The surface that the binder covers lies along a helix at the C-terminal end of the target, a helix-turn-helix transcriptional regulator from Bacillota. Leucines and a phenylalanine are interspersed there with charged and polar side chains. The binder is a helical miniprotein of 85 residues.

The target sequence, which may be one domain of the full protein: MFSFRLKQLREKAGWTQEELAAKLNLTQSTIAYYENDRKKPTLENAKIIARLFNISLDFLIGFTDNINDVALKEEYNNYSISCDILEDIRKLSPQGKKDLENFIELLKLRDKQLEIKDN

The starting binder: STSMKVRKIVKKLRRWVKKAQKRAPNSKKVASIKVKYLDQIIFWFGKFLADPSTAKEALRQLKIIAKGMLKELKAAGVLTDADAN

The predicted pose of the binder on its target:
């Protein structure tokens, strides 16, 4: 969750990984590792990142989907899935999980249709 | 069971659409077929998932959809009889 949210926040701000690294006094490779879920930030670095983007630490690290402490919450609601829905998915039966997968794949096929539907 | 038949036919229809799109990614004919059938497939599968007692009706409708979509995909040259099994 952190890696996905960090990438979204950086891209919305219009920054490269190198620019974000400079703002955080980190290396570009460290930012790349964060965004690829290959490294976790220290608690202190996570606090600094949350402060830079004016968001709650709980949102940044995935304890909540509620971005109500952030000026950009409308944009982030369009790109994030609630932690509550992920827990609900875990509680599904094996058949329920298979049914959900099949339904999601149908929606993805429809969404690809929208990419080429120009008439 | 009827419920399993619904799941199987939806999975098959999904495979047909994926294969057609892969073979003809820029075809307006395939895109038109997708517009015609995908929302119907989603509707009947969604109705079945919400209320499994609708399985017989959903299966009947999905079989009609499958017949029409297969005919059009074969006419478009993107599926064969071997692909349809």
């Amino acid at each position: 969750m952190f890696s996905f949210r960090l990438k979204q926040l950086r891209e919305k701000a219009g920054w490269t990984q190198e620019e974000l690294a400079a703002k955080l006094n980190l290396t570009q490779s460290t930012i790349a590792y964060y965004e690829n879920d290959r490294k976790k930030p220290t608690l202190e670095n996570a606090k600094i990142i949350a402060r830079l983007f004016n968001i709650s630490l709980d949102f940044l690290i995935g304890f909540t989907d509620n971005i109500n402490d952030v000026a950009l919450k409308e944009e982030y609601n369009n790109y994030s899935i609630s932690c509550d829905i992920l827990e609900d998915i875990r509680k599904l039966s094996p058949q329920g999980k298979k049914d959900l997968e099949n339904f999601i794949e149908l929606l993805k096929l429809r969404d690809k249709q929208l990419e080429i539907k120009d008439n | 069971s009827t419920s399993m038949k619904v799941r199987k036919i939806v999975k098959k229809l999904r495979r047909w659409v994926k294969k057609a799109q892969k073979r003809a990614p820029n075809s307006k004919k395939v895109a038109s077929i997708k517009v015609k059938y995908l929302d119907q497939i989603i509707f009947w599968f969604g109705k079945f998932l919400a209320d499994p007692s609708t399985a017989k009706e959903a299966l009947r409708q999905l079989k009609i959809i499958a017949k029409g979509m297969l005919k059009e995909l074969k006419a478009a040259g993107v599926l064969t009889d071997a692909d349809a099994n």

All the structures and outcomes described here were computed rather than measured, by predicting each complex and assessing its interface. In each round, a script made substitutions in the best design so far, called the reference. The first reference was the starting binder, which the calculation could not place reliably on the target.

Round 1 tried K11E, in the binder's first helix, and predicted affinity was essentially unchanged. The new glutamate only grazed the target's N102. With no dependable starting placement, there were no earlier contacts to compare, and the substitution was not kept.

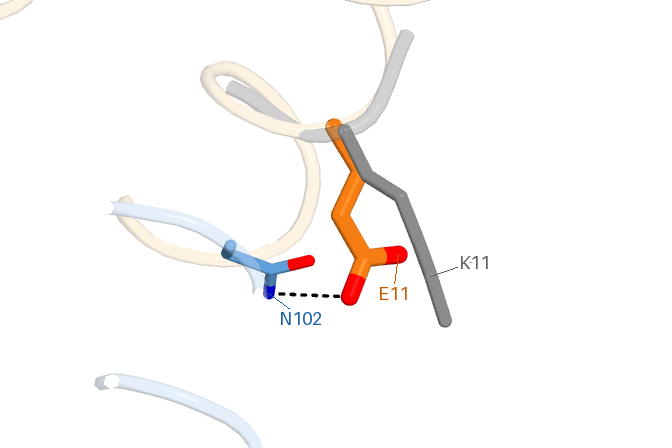
K11E beside target N102, with the old side chain in gray, the new one in orange and the target residue in blue. In every panel, a dashed line is a polar contact in that particular model; the description keeps to bonds found in a majority of the models.

Round 2 made A58V in the third helix, and the calculation was indifferent. The larger side chain found no consistent partner on the target, and the starting binder remained the reference.

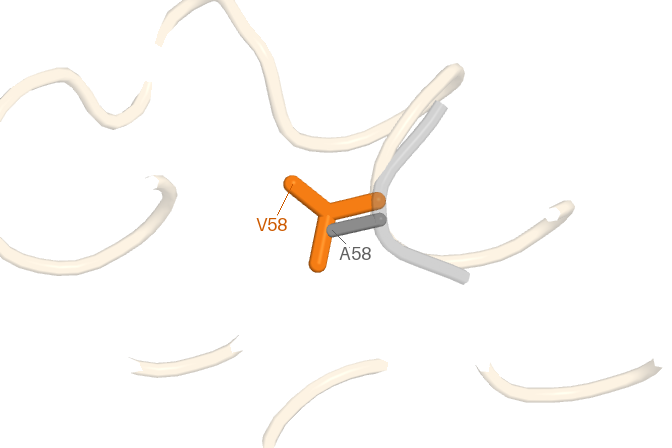
A58V, with no target residue near enough to be drawn.

Round 3 combined V10N+A31M+F45R, which was computed to be unfavorable. Neither this variant nor its parent had a reliable placement, so contacts cannot explain the result. The set was dropped.

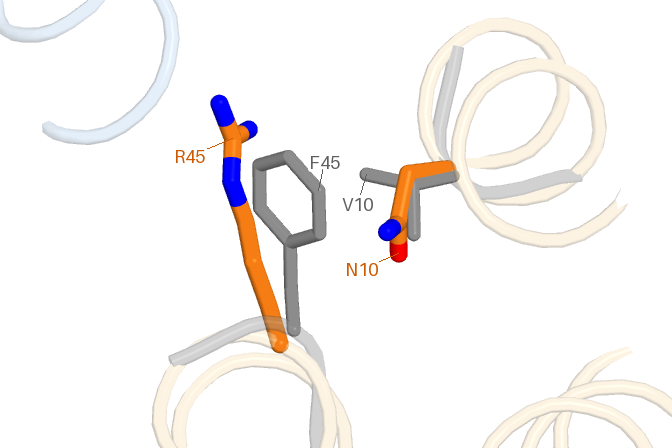
F45R and V10N, with the old binder laid onto the new pose and no target residue close enough to show.

Round 4 put V35Q+L38W into the second helix, and the pair was disfavored by the calculation. A small hydrophobic residue became polar and a leucine became a bulky aromatic, but the binder's position was still too uncertain to say what either did. Neither was kept.

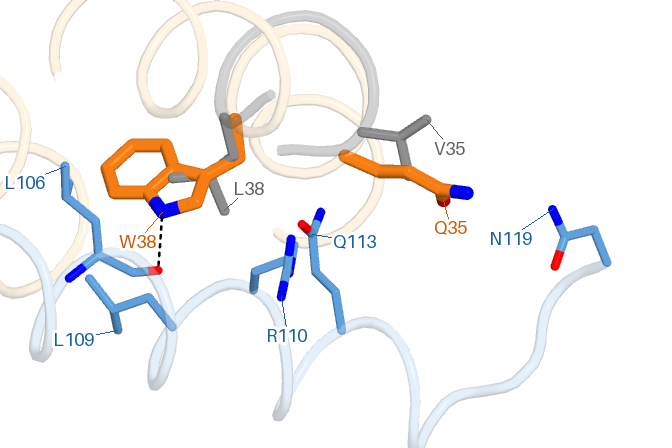
L38W and V35Q with target L106, L109, R110, Q113 and N119.

Round 5 introduced S27D, and predicted affinity increased greatly. The binder now had a defined position on the target, although the aspartate, in the loop between its first two helices, only brushed the target's I116. So slight a contact does not explain the gain. Aspartate often stabilizes the start of a helix, and it may have done so for the lysine-rich beginning of the second helix. This design became the reference.

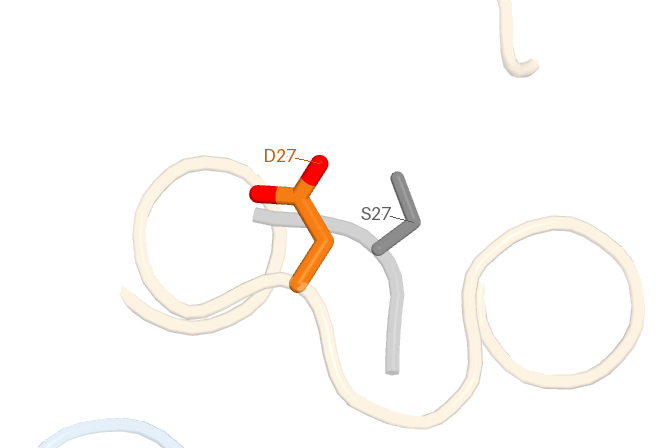
S27D, with no target residue within drawing range.

Round 6 tested V35Q+I42L, and the modelled interface deteriorated sharply. The binder's V35 had rested against target Q113 and L114, whereas glutamine merely skimmed R110. Leucine at binder position 42 kept the same target partners as isoleucine: F103, L106, L107 and R110. Although the binder's A31 and K34 found new contacts, its first helix lost contacts with target L106, L109 and Q113. Losing a hydrophobic side chain at 35 is a plausible cause, but the change of shape at 42 cannot be excluded. Both were discarded.

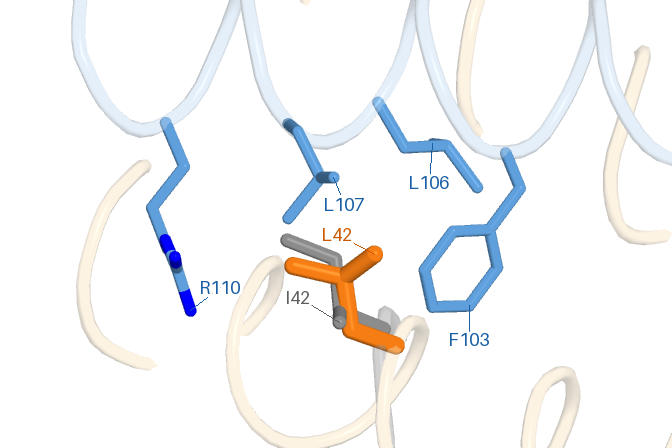
I42L among target F103, L106, L107 and R110.

Round 7 made D39F, and predicted affinity decreased steeply. The aspartate, on the binder's second helix, had formed a salt bridge with the target's R110. Phenylalanine still lay against that arginine but could not pair with its charge. Because this substitution came alone, it is good evidence that the calculation valued an acid here, and D39 stayed.

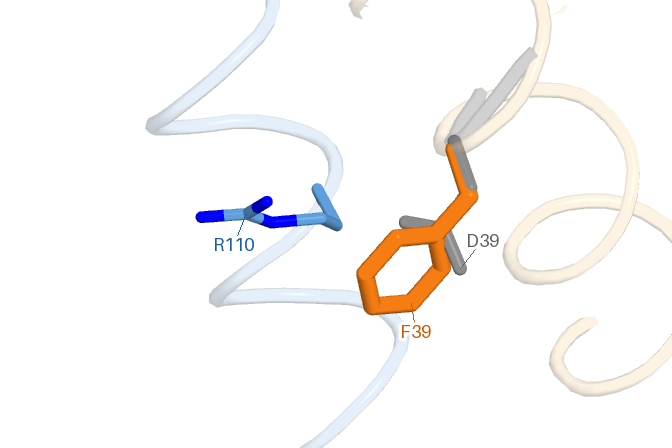
D39F next to target R110.

Round 8 paired V35N+L49F, which was strongly disfavored by the calculation. These positions sit far apart on the second helix, where V35 had met target Q113 and L114, and L49 had met target D99 and F103. With both changed, the binder could no longer be placed with confidence. The damage cannot be assigned to either one, and the reference stood.

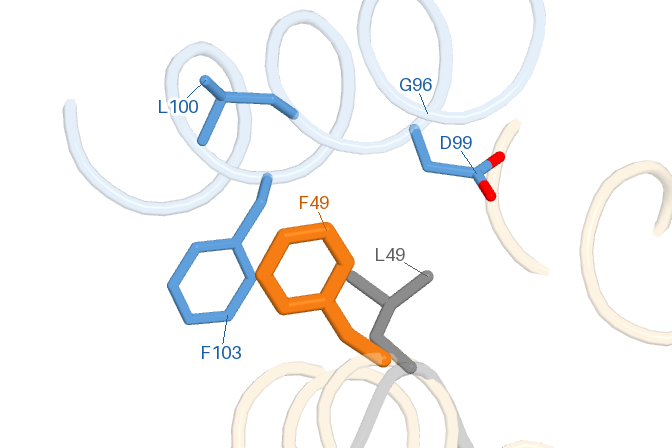
L49F with target G96, D99, L100 and F103.

Round 9 tried A31I, near the start of the second helix, and it was computed to be unfavorable. Isoleucine touched target Q113, I116 and K117, just as alanine had. However, the binder's K28 lost its hold on target N119, including a backbone hydrogen bond, and its V10 came away from target L106. The branched side chain may have wedged apart surfaces that alanine allowed to sit close. Alanine was retained.

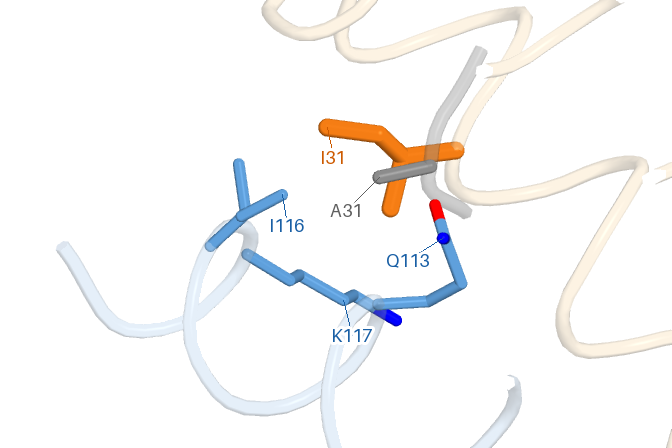
A31I against target Q113, I116 and K117.

Round 10 brought Q21I+F45W, and the modelled interface deteriorated badly. On the first helix, Q21 had made a hydrogen bond to target Q113, which isoleucine exchanged for nonpolar contact with K112 and L114. Tryptophan at binder position 45 kept target N102, F103 and L106 and also reached D99. Elsewhere, the binder's K34 gained a hydrogen bond while its V10, R14 and K28 lost interactions. Either the missing glutamine or the larger ring could have disturbed the fit, and neither substitution went forward.

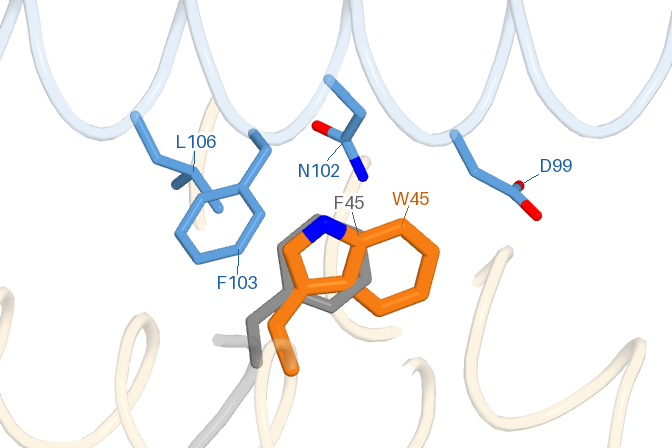
F45W with target D99, N102, F103 and L106.

Round 11 changed the middle of the second helix with L38M+I41F, and predicted affinity decreased by a wide margin. Methionine preserved the leucine's contacts with target L109 and R110 and added L106. The binder's I41 had leaned on that same L106, but phenylalanine found no stable contact. The ring may have suited this spot poorly, though methionine's flexibility could also have carried a cost. The pair was set aside.

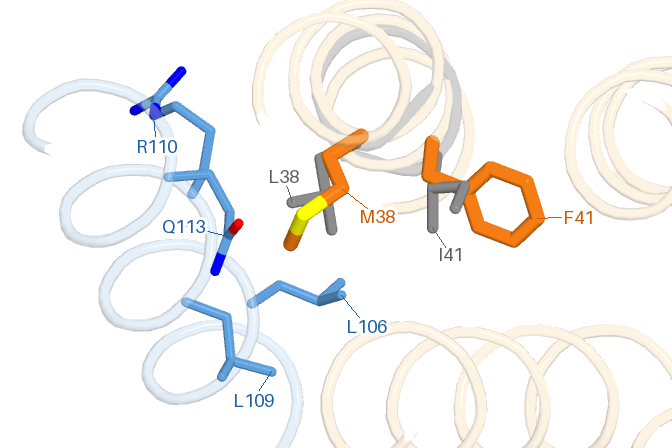
L38M and I41F with target L106, L109, R110 and Q113.

Round 12 changed two neighbors on the same helix with K34L+V35Y, and the modelled interface improved. Leucine gave up the lysine's hydrogen bond to target Q113 but stayed against that residue. Where valine had touched target Q113 and L114, tyrosine spanned R110, L114 and K117, a reasonable setting for a ring that can lie along a leucine and the long stems of basic side chains. The binder's K18 also gained a salt bridge to target E105, while its V10 and S32 lost contacts. Both substitutions entered the reference, with their separate effects unresolved.

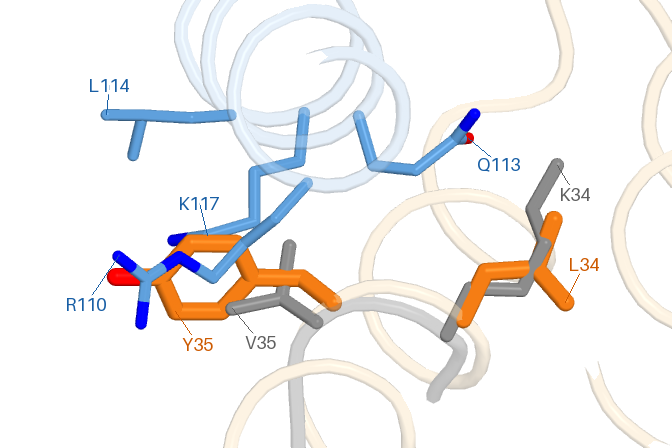
V35Y and K34L with target R110, Q113, L114 and K117.

Round 13 combined A31V+I41V+L49F, which was computed to be highly unfavorable. Both valines kept the partners of the residues they replaced. At binder position 49, phenylalanine stayed on target D99 but touched L100 in place of F103. Other contacts were reshuffled, with some gained but the binder's K28 and Y35 both leaving target K117. Extra bulk at 31 or 49 is a likely culprit given the earlier rounds, and the set was rejected.

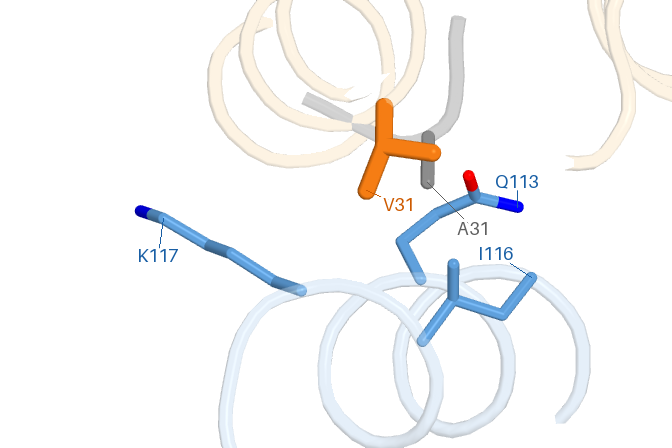
A31V against target Q113, I116 and K117.

Round 14 returned to K11E on the current reference, and predicted affinity again held about level. Neither lysine nor glutamate engaged the target consistently, which fits the lack of effect. Lysine stayed in place.

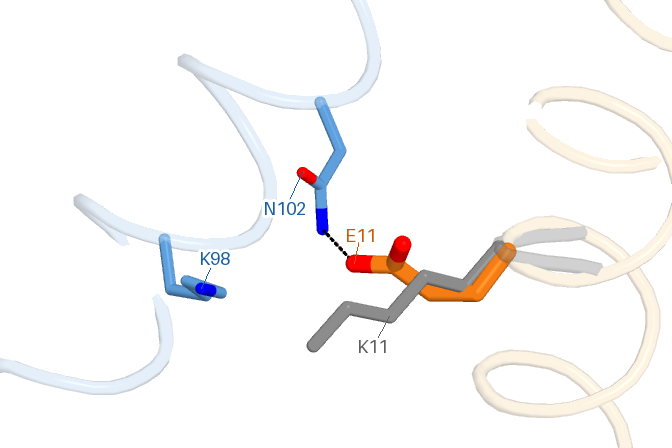
K11E with target K98 and N102.

Round 15 tried T2V+Y35V, and the result was computed to be roughly neutral. Binder position 2 had no lasting contact in either form. Valine at 35 went back to target Q113 and L114, giving up R110 and K117. The binder's S32 replaced its K28 against target K117, and its Q21 lost the hydrogen bond to Q113. That tyrosine could be removed so cheaply suggests K34L mattered in round 12, although T2V keeps this from being a clean test. The reference kept Y35.

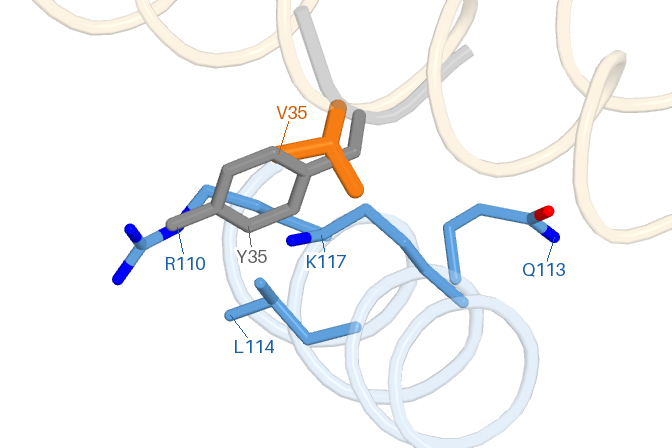
Y35V with target R110, Q113, L114 and K117.

Round 16 made L38E+F45I, and predicted affinity decreased greatly. Glutamate at binder position 38 held on to target R110 but lost L109. Isoleucine at 45 reached only target F103, where the aromatic ring had also covered N102 and L106. Both substitutions thinned the cover over the target's leucines, which probably contributed to the decline, and both were dropped.

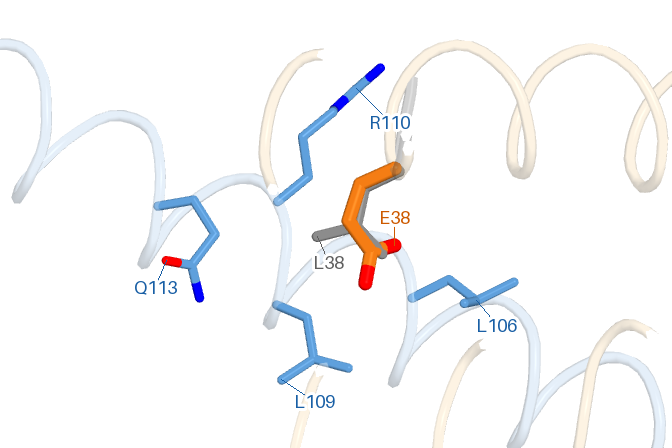
L38E with target L106, L109, R110 and Q113.

Round 17 tested D39E+I41V+F45Y, and the modelled interface was about as good as before. Glutamate preserved the salt bridge to target R110, valine still met L106, and tyrosine covered N102, F103 and L106 as phenylalanine had. Each position kept its chemical character, whether acidic, branched or aromatic, which likely explains the tolerance. The reference did not change.

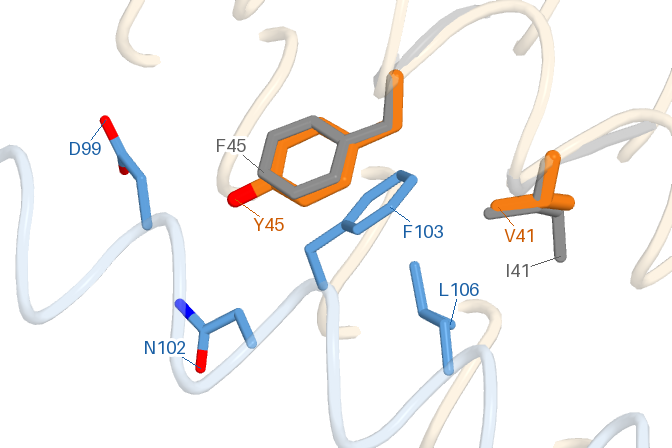
F45Y and I41V with target D99, N102, F103 and L106.

Round 18 introduced S32A+L38E+G46E, which was heavily disfavored by the calculation. The local contacts give little hint of why. Alanine sat more firmly on target K117 than serine had, glutamate at 46 did likewise on target F103, and glutamate at 38 kept target L109 and R110 while adding a hydrogen bond to the latter's backbone. However, the binder's K18 salt bridge and Q21 hydrogen bond disappeared. Placing charges against hydrophobic residues may have cost more than the new contacts returned. None was kept.

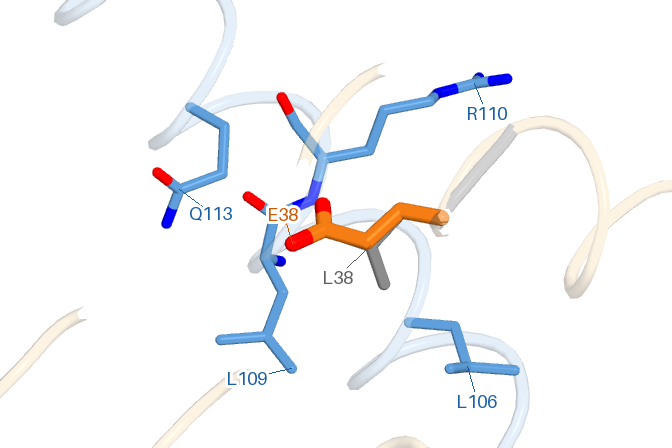
L38E beside target L106, L109, R110 and Q113.

Round 19 combined K11E+R14I+F43Y, and predicted affinity increased. The binder's R14 had hydrogen bonded to target N102 and stretched across E105, L106 and L109, whereas isoleucine settled on N102 and L106. Glutamate at 11 now formed a salt bridge with target K98 and a hydrogen bond to N102, where lysine had had no regular partner. Binder position 43 made no steady contact with either ring, and F45 gained target D99. Since K11E alone had been neutral, removing the nearby arginine may have freed the glutamate to reach the target, but no variant isolated that effect. All three substitutions were kept.

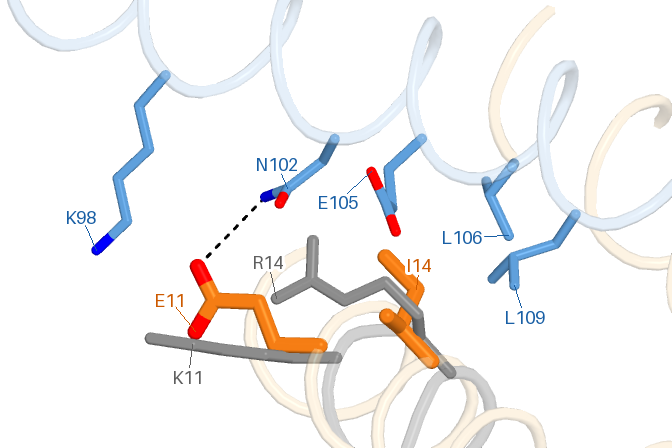
R14I and K11E with target K98, N102, E105, L106 and L109.

That design was the best overall. It carried K11E+R14I+S27D+K34L+V35Y+F43Y, was strongly favored over the start by the calculation, and had a confidently predicted interface.

The final binder: STSMKVRKIVEKLIRWVKKAQKRAPNDKKVASILYKYLDQIIYWFGKFLADPSTAKEALRQLKIIAKGMLKELKAAGVLTDADAN

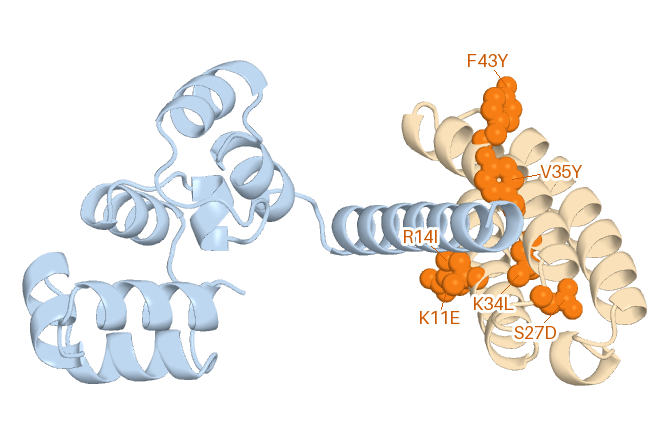
The whole final complex, with the target in pale blue, the binder in pale orange and the side chains that differ from the start as orange spheres.

Against this target, the predictions favor a binder whose second helix lays a hydrophobic stripe over the target's F103, L106, L107, L109 and L114. On the binder, that means leucine at 34, 38 and 49, valine or tyrosine at 35, isoleucine or valine at 41, isoleucine at 42, and phenylalanine or tyrosine at 45. The first helix adds I14 and V17 alongside. The predictions also favor a small alanine at 31 and an aspartate at loop position 27, which gave a large computed gain with almost no direct contact.

Around that stripe, the favored design matches the target's polar groups. An acid at binder position 39, facing target R110, has the most direct support. The binder's R7, E11 and K18 pair with target D99, K98 and E105 respectively, while its Q21 and K28 hydrogen bond to target Q113 and the backbone of N119. The predictions argue against removing the acid at 39 or enlarging 31. With less certainty, because these came in combinations, they also argue against glutamine or asparagine at 35, glutamate at 38, phenylalanine at 41 or 49, and tryptophan or a nonaromatic side chain at 45.